Student: Which surface of the target, a bacterial SCP2 domain-containing protein, does this nanobody cover?

The target sequence is: MAENVMRLLDRIPAVYAANDSLMRRARRARLTFLLEADQVGRLVTLDCGRLAIRAVSGPMDGWDFALRAKSEAWMDHWKEMPSPDASDILGMARYGRMRIEGNFLPLMQHLQIVKDIVALPRCAA

The starting nanobody is: QVQLVETGGGLVQAGGSLRLSCATSGFPFDVFTMGWYRQAPGKERELVASITSGGDTEYADSVKGRFTISRDNAKNTISLEMNSLKPDDTAVYYCNIAGSNPRSKANWGQGTQVTVSS

This is the structural model for those sequences.
């Protein structure tokens, strides 16, 4: 369940490093955000075009915003052809498949970069 | 230009009820989980209730069964219906996007005072 989601999220740094267009667009972003499935999470840090991922280690961890969903919703988002209610993270929130929490501004300032990063597991083999 | 305007507070006797309202603007309200927070003197802001875009709710243990959060996506508002009020509920109440840093100075409204007398 959540372990499958976490394995796919953990591929993001490698897929990101191979995506020159995304890396160029992201070079000015400075973000830390939580991606969570069924109470298990990963922190994504984006700083000067460098992307890192790690497990949440304790209550002292902080982030700018959080994207929380059930494992099934994440897996649907990563299908080659996601369901209409799982194709876009803002749409997922409107359809009740995702909780979006935290600071509005960093998310909206970098929204397309965040959407592209979150979708990267769709490209992983 | 995020605006969060809380109304509906006041003085009420223990066992009484109040309904708080929060008007929001400047962000896509319908995609964010929203929450009510409260801050008693000398304490940190704490989340008391939250509601997802899809209408799922969560409550702090101290208010379960007494408070009800709701949202109106057509009006970009959230509300908190507070019943069976206790003196311990005395606080300034704030709305915000759930998960907002309670220590941050950014993007908080002025709040609305709720005072519960014995």
């Amino acid at each position: 369940m959540a372990e499958n989601v976490m394995r796919l999220l953990d591929r993001i740094p490698a897929v990101y490093a191979a995506n020159d267009s995304l890396m160029r667009r992201a070079r000015r972003a400075r973000l830390t955000f939580l991606l969570e499935a069924d109470q298990v999470g990963r922190l994504v840090t984006l700083d000067c075009g460098r992307l890192a991922i790690r497990a949440v280690s304790g209550p002292m961890d902080g982030w700018d915003f959080a994207l929380r969903a059930k494992s099934e919703a994440w897996m649907d988002h990563w299908k080659e052809m996601p369901s209409p209610d799982a194709s876009d993270i803002l749409g997922m929130a409107r359809y009740g498949r995702m909780r979006i929490e935290g600071n509005f501004l960093p998310l909206m300032q970098h929204l397309q970069i965040v959407k592209d990063i979150v979708a990267l597991p769709r490209c992983a083999a | 230009q995020v605006q969060l305007v809380e109304t509906g507070g006041g003085l009420v006797q223990a066992g009484g009820s109040l309904r708080l309202s929060c008007a929001t603007s400047g962000f896509p309200f319908d995609v964010f989980t929203m929450g009510w927070y409260r801050q008693a003197p000398g304490k940190e802001r704490e989340l008391v209730a939250s509601i997802t875009s899809g209408g799922d709710t969560e409550y702090a243990d101290s208010v379960k069964g007494r408070f009800t959060i709701s949202r109106d996506n057509a009006k970009n508002t959230i509300s908190l219906e507070m019943n069976s009020l206790k003196p311990d509920d005395t606080a300034v109440y704030y709305c915000n996007i759930a998960g907002s840093n309670p220590r941050s100075k950014a993007n908080w409204g002025q709040g609305t005072q709720v005072t519960v007398s014995s």

Tutor: It covers a hydrophobic helical patch around target Phe104, the nearby Arg94, and the strand from Arg99 to Glu101. Numbering is sequential along each chain, with no antibody scheme. All structures and changes in binding here are predictions rather than measurements.

Student: The best design so far is our reference, and every mutation is in the binder. What does F32W do as a first step?

Tutor: It is predicted to bind more weakly. Phe32 in CDR1 nestles against target Ile100, Phe104 and Leu107. With tryptophan there is no reliable model of the complex, so crowding by the larger ring is only an inference.

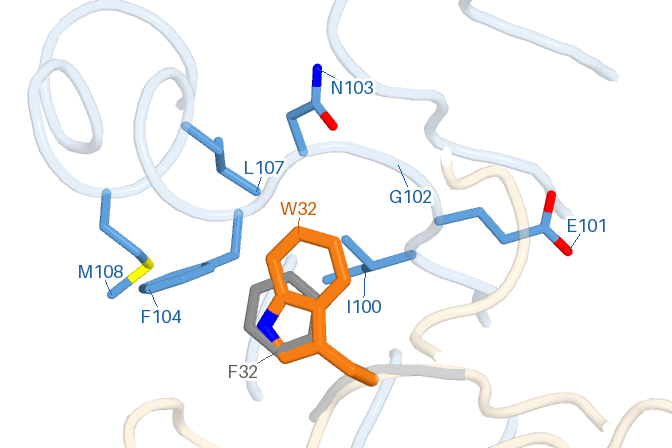
F32W near target Ile100, Phe104 and Leu107, with the old side chain gray, the new one orange and target residues blue. Here and below, any dashes link polar atoms that lie close in one sampled model; the description keeps to bonds found in a majority of the models.

Student: What about P28F+V31F?

Tutor: Predicted affinity is far lower. In CDR1, Pro28 touches target Phe104 and Met108, while Val31 meets target Leu90 and Arg94. Two added rings may not fit there, but the mutant's placement is too uncertain to tell.

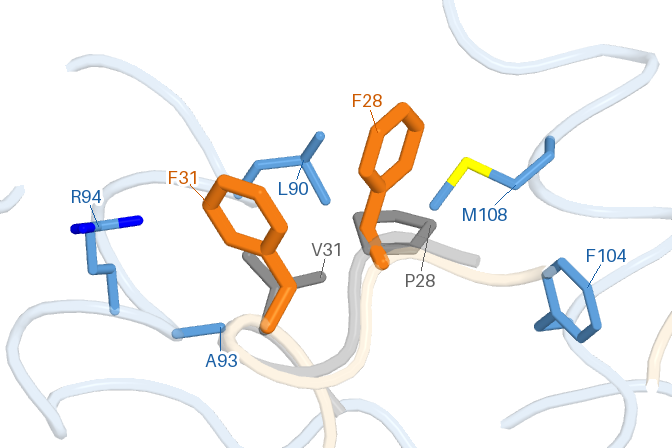
P28F+V31F with target Leu90, Arg94, Phe104 and Met108.

Student: And T33A+A98P?

Tutor: This is predicted to bind much more weakly. Binder Thr33 and Ala98 form backbone hydrogen bonds with target Ile100 and Gly102, respectively. Proline lacks an amide hydrogen and could break that pairing, though no dependable structure emerges and either mutation could be responsible.

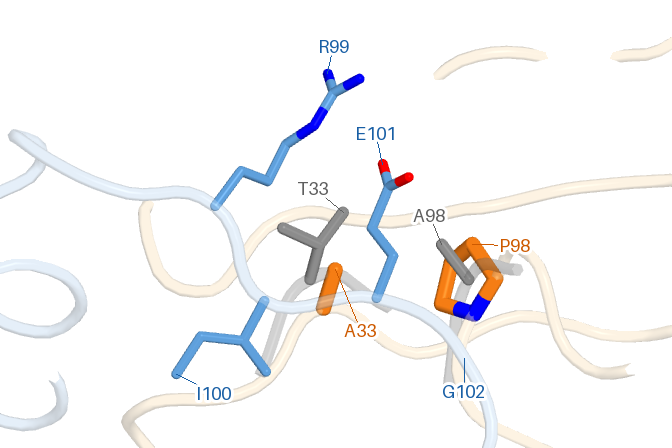
T33A+A98P beside target Arg99 through Gly102.

Student: How does T52D+G99N fare?

Tutor: Predicted affinity is higher, making this the reference. In CDR2, Asp52 keeps threonine's contact with target Arg99 and adds a salt bridge. In CDR3, Asn99 rests against target Gly102, which glycine only grazed. Binder Ser100 also gains a hydrogen bond to target Arg68, and binder Asn101 one to the backbone of target Trp63. Neither mutation can take sole credit.

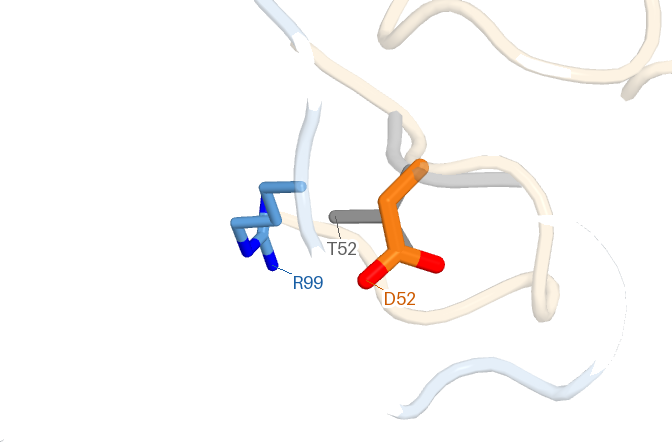
T52D beside target Arg99.

Student: What follows from N101S?

Tutor: The design is predicted to bind more tightly, and the mutation stays. Like asparagine, serine here in CDR3 touches target Trp63 and hydrogen-bonds to its backbone. Contact with target Gly62 goes, while binder Pro102 reaches target Asp61. Perhaps the smaller side chain lets the loops settle together.

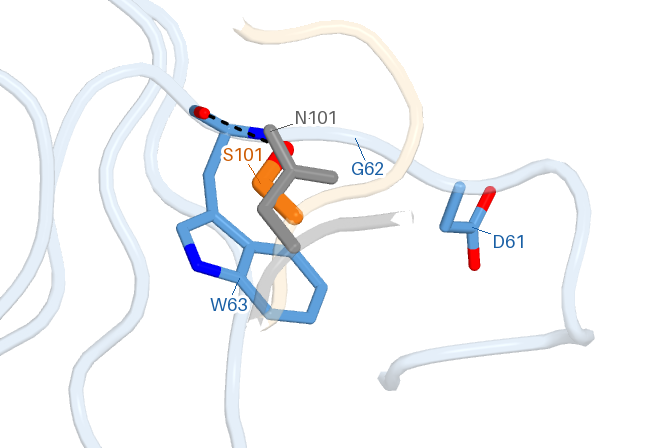
N101S with target Asp61, Gly62 and Trp63.

Student: Suppose the step is D30W+S100H.

Tutor: Then predicted affinity is much lower. The pair replaces binder Asp30, salt-bridged to target Arg94, and binder Ser100, hydrogen-bonded to target Arg68. Bulky rings may be poor substitutes for these small polar partners, but their contacts cannot be modelled reliably.

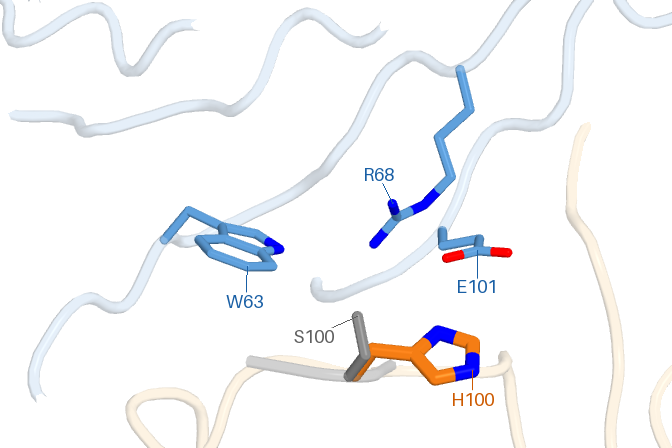
S100H among target Trp63, Arg68 and Glu101.

Student: What happens with E58K+S100G?

Tutor: It is predicted to bind far more weakly. Glu58 in CDR2 pairs with target Arg99, whereas lysine puts positive beside positive. Binder Gly100 lacks serine's hydrogen bond to target Arg68, and binder Pro102 leaves target Asp61. Both repulsion and lost contacts plausibly contribute.

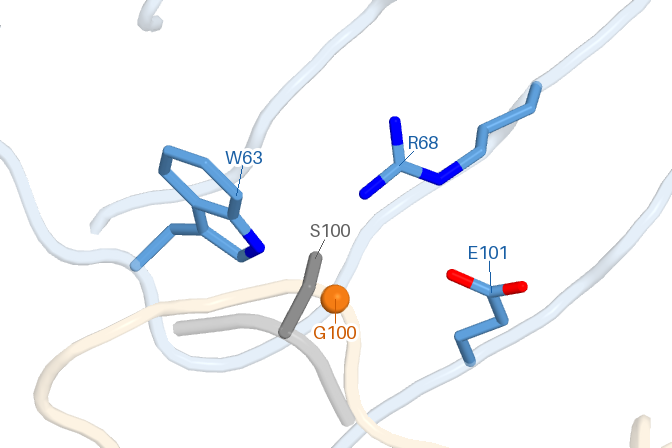
S100G near target Trp63, Arg68 and Glu101.

Student: And K105R+A106R?

Tutor: Predicted affinity is higher, so both arginines join the reference. Neither CDR3 position holds a lasting contact with the target before or after, and binder Ile97 loses touch with target Glu101. The contacts do not explain this gain.

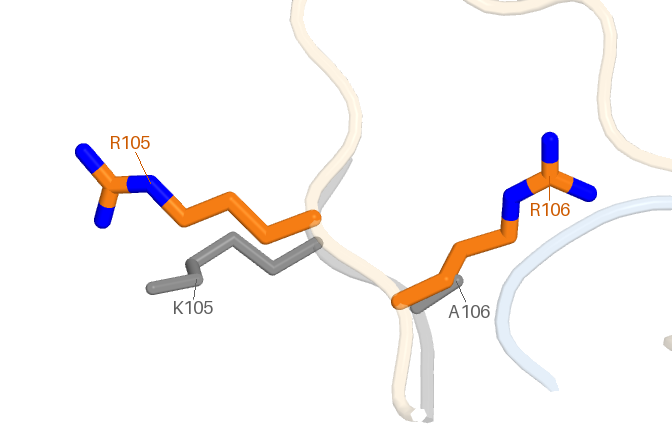
K105R+A106R, with no target residue close enough to draw.

Student: Where does I97L+S100D lead?

Tutor: To much lower predicted affinity. In CDR3, leucine touches target Phe104 as isoleucine does. Aspartate turns serine's hydrogen bond with target Arg68 into a salt bridge, but also lies near the negative target Glu101. Binder Ala98 and Pro102 lose some packing too. Repulsion or leucine's different shape may outweigh the new bridge.

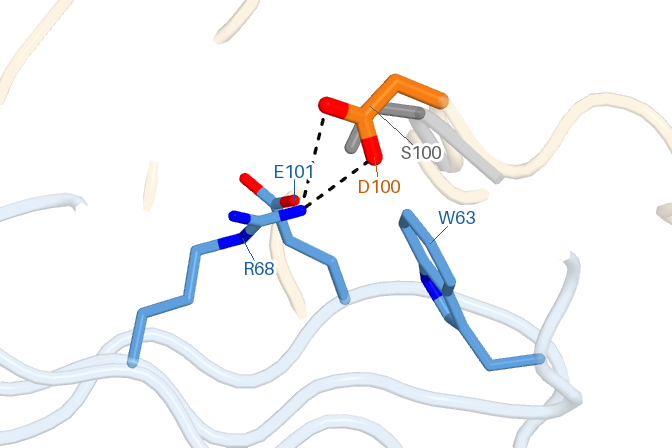
S100D with target Trp63, Arg68 and Glu101.

Student: How about F32V+D56P?

Tutor: That pair is predicted to bind far more weakly, with no trustworthy arrangement of the complex. Valine may be too small to replace the ring against target Ile100, Phe104 and Leu107. Binder Asp56 only brushes target Arg99, but proline could distort CDR2.

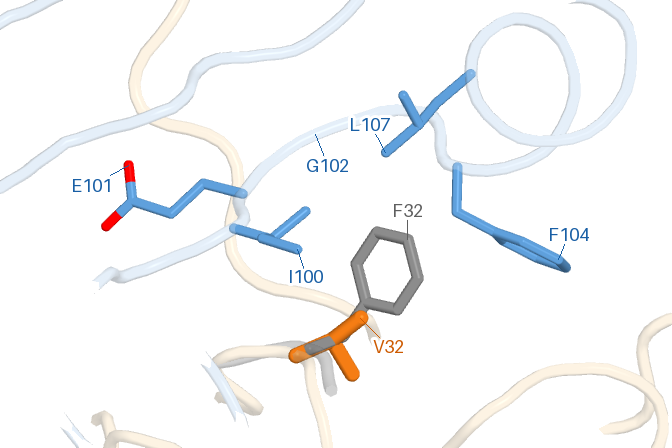
F32V facing target Ile100, Phe104 and Leu107.

Student: What does I97T do alone?

Tutor: Predicted affinity is far lower. Threonine keeps the contact with target Phe104 and adds a hydrogen bond to the backbone of target Gly102. However, binder Ala98 loses target Glu101, and binder Pro102 loses target Pro59 and Asp61. Both residues also lose packing in the leucine variant, suggesting that isoleucine helps position CDR3.

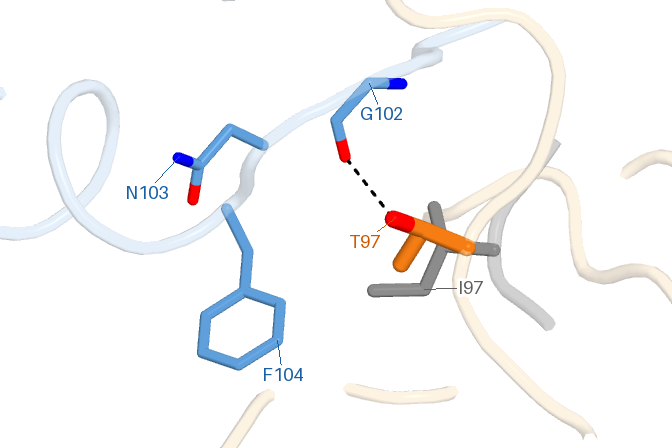
I97T beside target Gly102, Asn103 and Phe104.

Student: And F32I?

Tutor: It is predicted to bind much more weakly. Isoleucine retains contact with target Ile100 but no longer reaches Phe104 or Leu107. Taken with tryptophan and valine, this suggests that the site suits phenylalanine's size and shape, and that hydrophobicity alone is not enough.

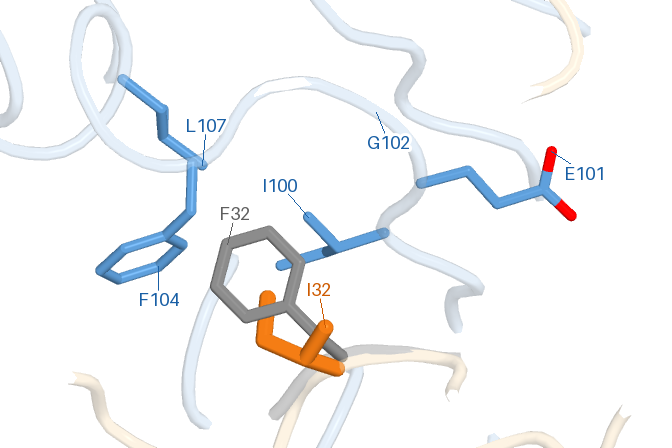
F32I with target Ile100, Phe104 and Leu107.

Student: What comes of G26Y+D56E?

Tutor: Much lower predicted affinity. Binder Gly26 and Asp56 only skim target Phe104 and Arg99, respectively, and the mutant cannot be placed with confidence, so contacts explain little. CDR1 may need glycine's backbone freedom.

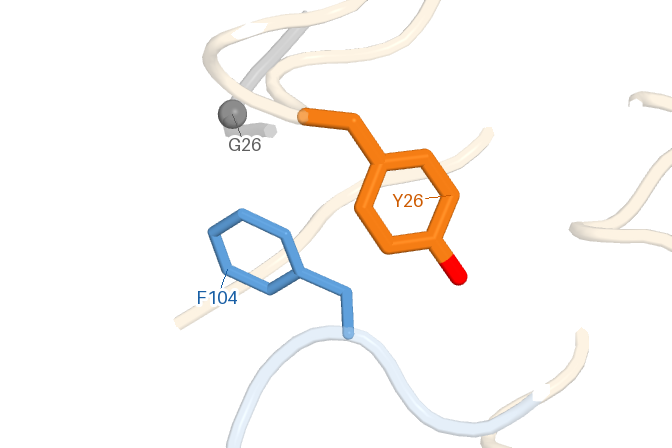
G26Y near target Phe104.

Student: How does D52G+A98V compare with the reference?

Tutor: It is predicted to bind more tightly and replaces it. Binder Val98 preserves alanine's contact with target Glu101 and backbone bond with target Gly102, while binder Gly52 gives up the salt bridge to target Arg99. Binder Ser50 now hydrogen-bonds to that arginine, binder Thr33 adds a bond to the backbone of target Ile100, and binder Phe32 reaches target Glu101. Valine may fill space better, or glycine may let neighbors adjust. Either way, that bridge appears dispensable here.

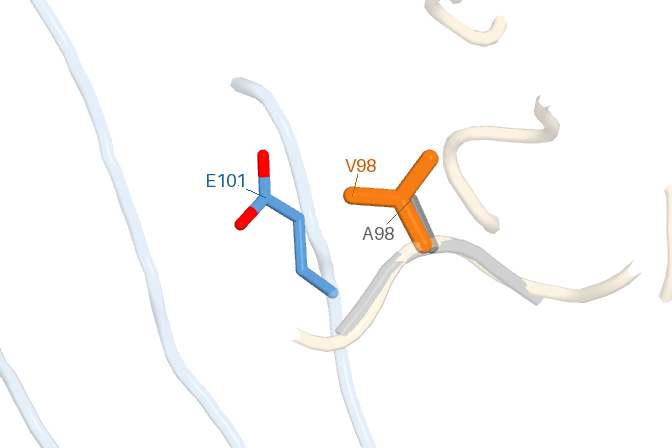
A98V against target Glu101.

Student: What about D56W+T57W?

Tutor: Predicted affinity is essentially unchanged, so the reference stands. In CDR2, Asp56 by now forms a salt bridge with target Arg99. Tryptophan gives that up, keeps the backbone hydrogen bond, and spreads over target Ala69, Lys70 and Arg97 through Arg99. Binder position 57 hardly meets the target either way. The added packing may merely offset the lost charge pair.

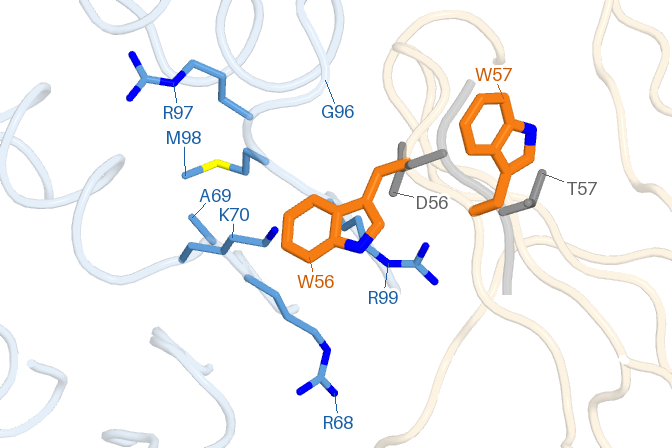
D56W+T57W near target Ala69, Lys70 and Arg97 through Arg99.

Student: And F27Y+T33D?

Tutor: This step is predicted to bind far more weakly. In CDR1, tyrosine touches target Phe104 as phenylalanine does. Binder Asp33 keeps the backbone pairing with target Ile100 and gains a salt bridge to target Arg99, but loses threonine's additional hydrogen bond to Ile100 and its contact with target Glu101. Those losses, or burying a new charge or hydroxyl, could account for the drop.

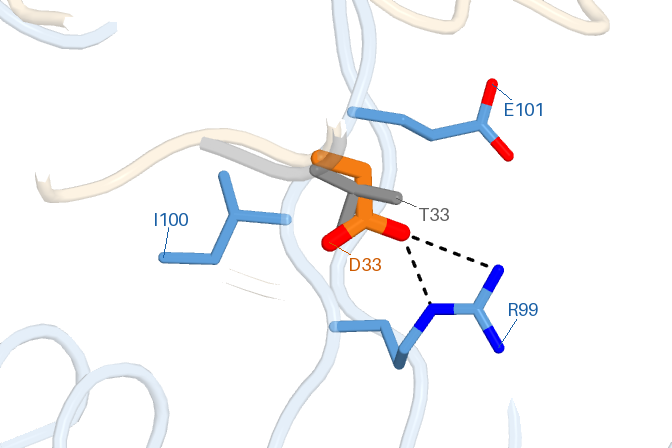
T33D alongside target Arg99, Ile100 and Glu101.

Student: Which design is best overall?

Tutor: The one carrying T52G+A98V+G99N+N101S+K105R+A106R relative to the start. It is predicted to bind far more tightly than the starting nanobody, and its interface is modelled with confidence.

Its sequence is: QVQLVETGGGLVQAGGSLRLSCATSGFPFDVFTMGWYRQAPGKERELVASIGSGGDTEYADSVKGRFTISRDNAKNTISLEMNSLKPDDTAVYYCNIVNSSPRSRRNWGQGTQVTVSS

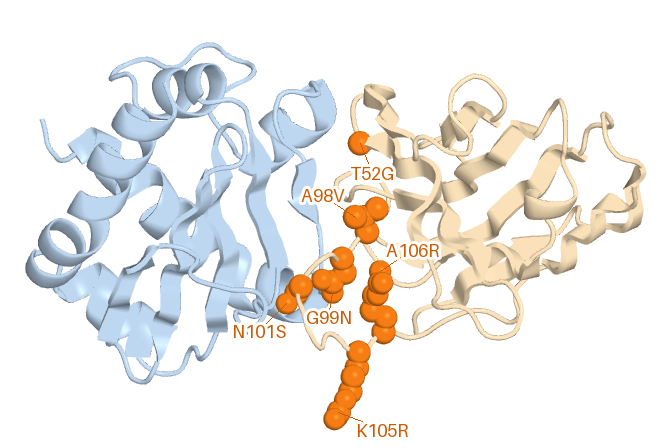
The whole final complex, with the target pale blue, the binder pale orange and side chains that differ from the start as orange spheres.

Student: So what does this target want from a binder?

Tutor: The predictions favor closely fitted hydrophobic groups on the helical patch: binder Phe27, Pro28, Val31 and especially Phe32, with Asp30 pairing with target Arg94. Along the strand, they favor binder Thr33 and Val98 making backbone hydrogen bonds, with isoleucine kept at binder position 97. In CDR3 they favor small polar residues: Asn99 against target Gly102, Ser100 at target Arg68 and Ser101 at target Trp63. Target Arg99 suits polar or acidic partners in CDR2.

They argue against resizing binder Phe32 and, less certainly because the mutations come in pairs, against extra bulk in CDR1, proline at the backbone pairing, and like charges near target Arg99 or Glu101. An added salt bridge or a broader contact does not by itself ensure higher predicted affinity.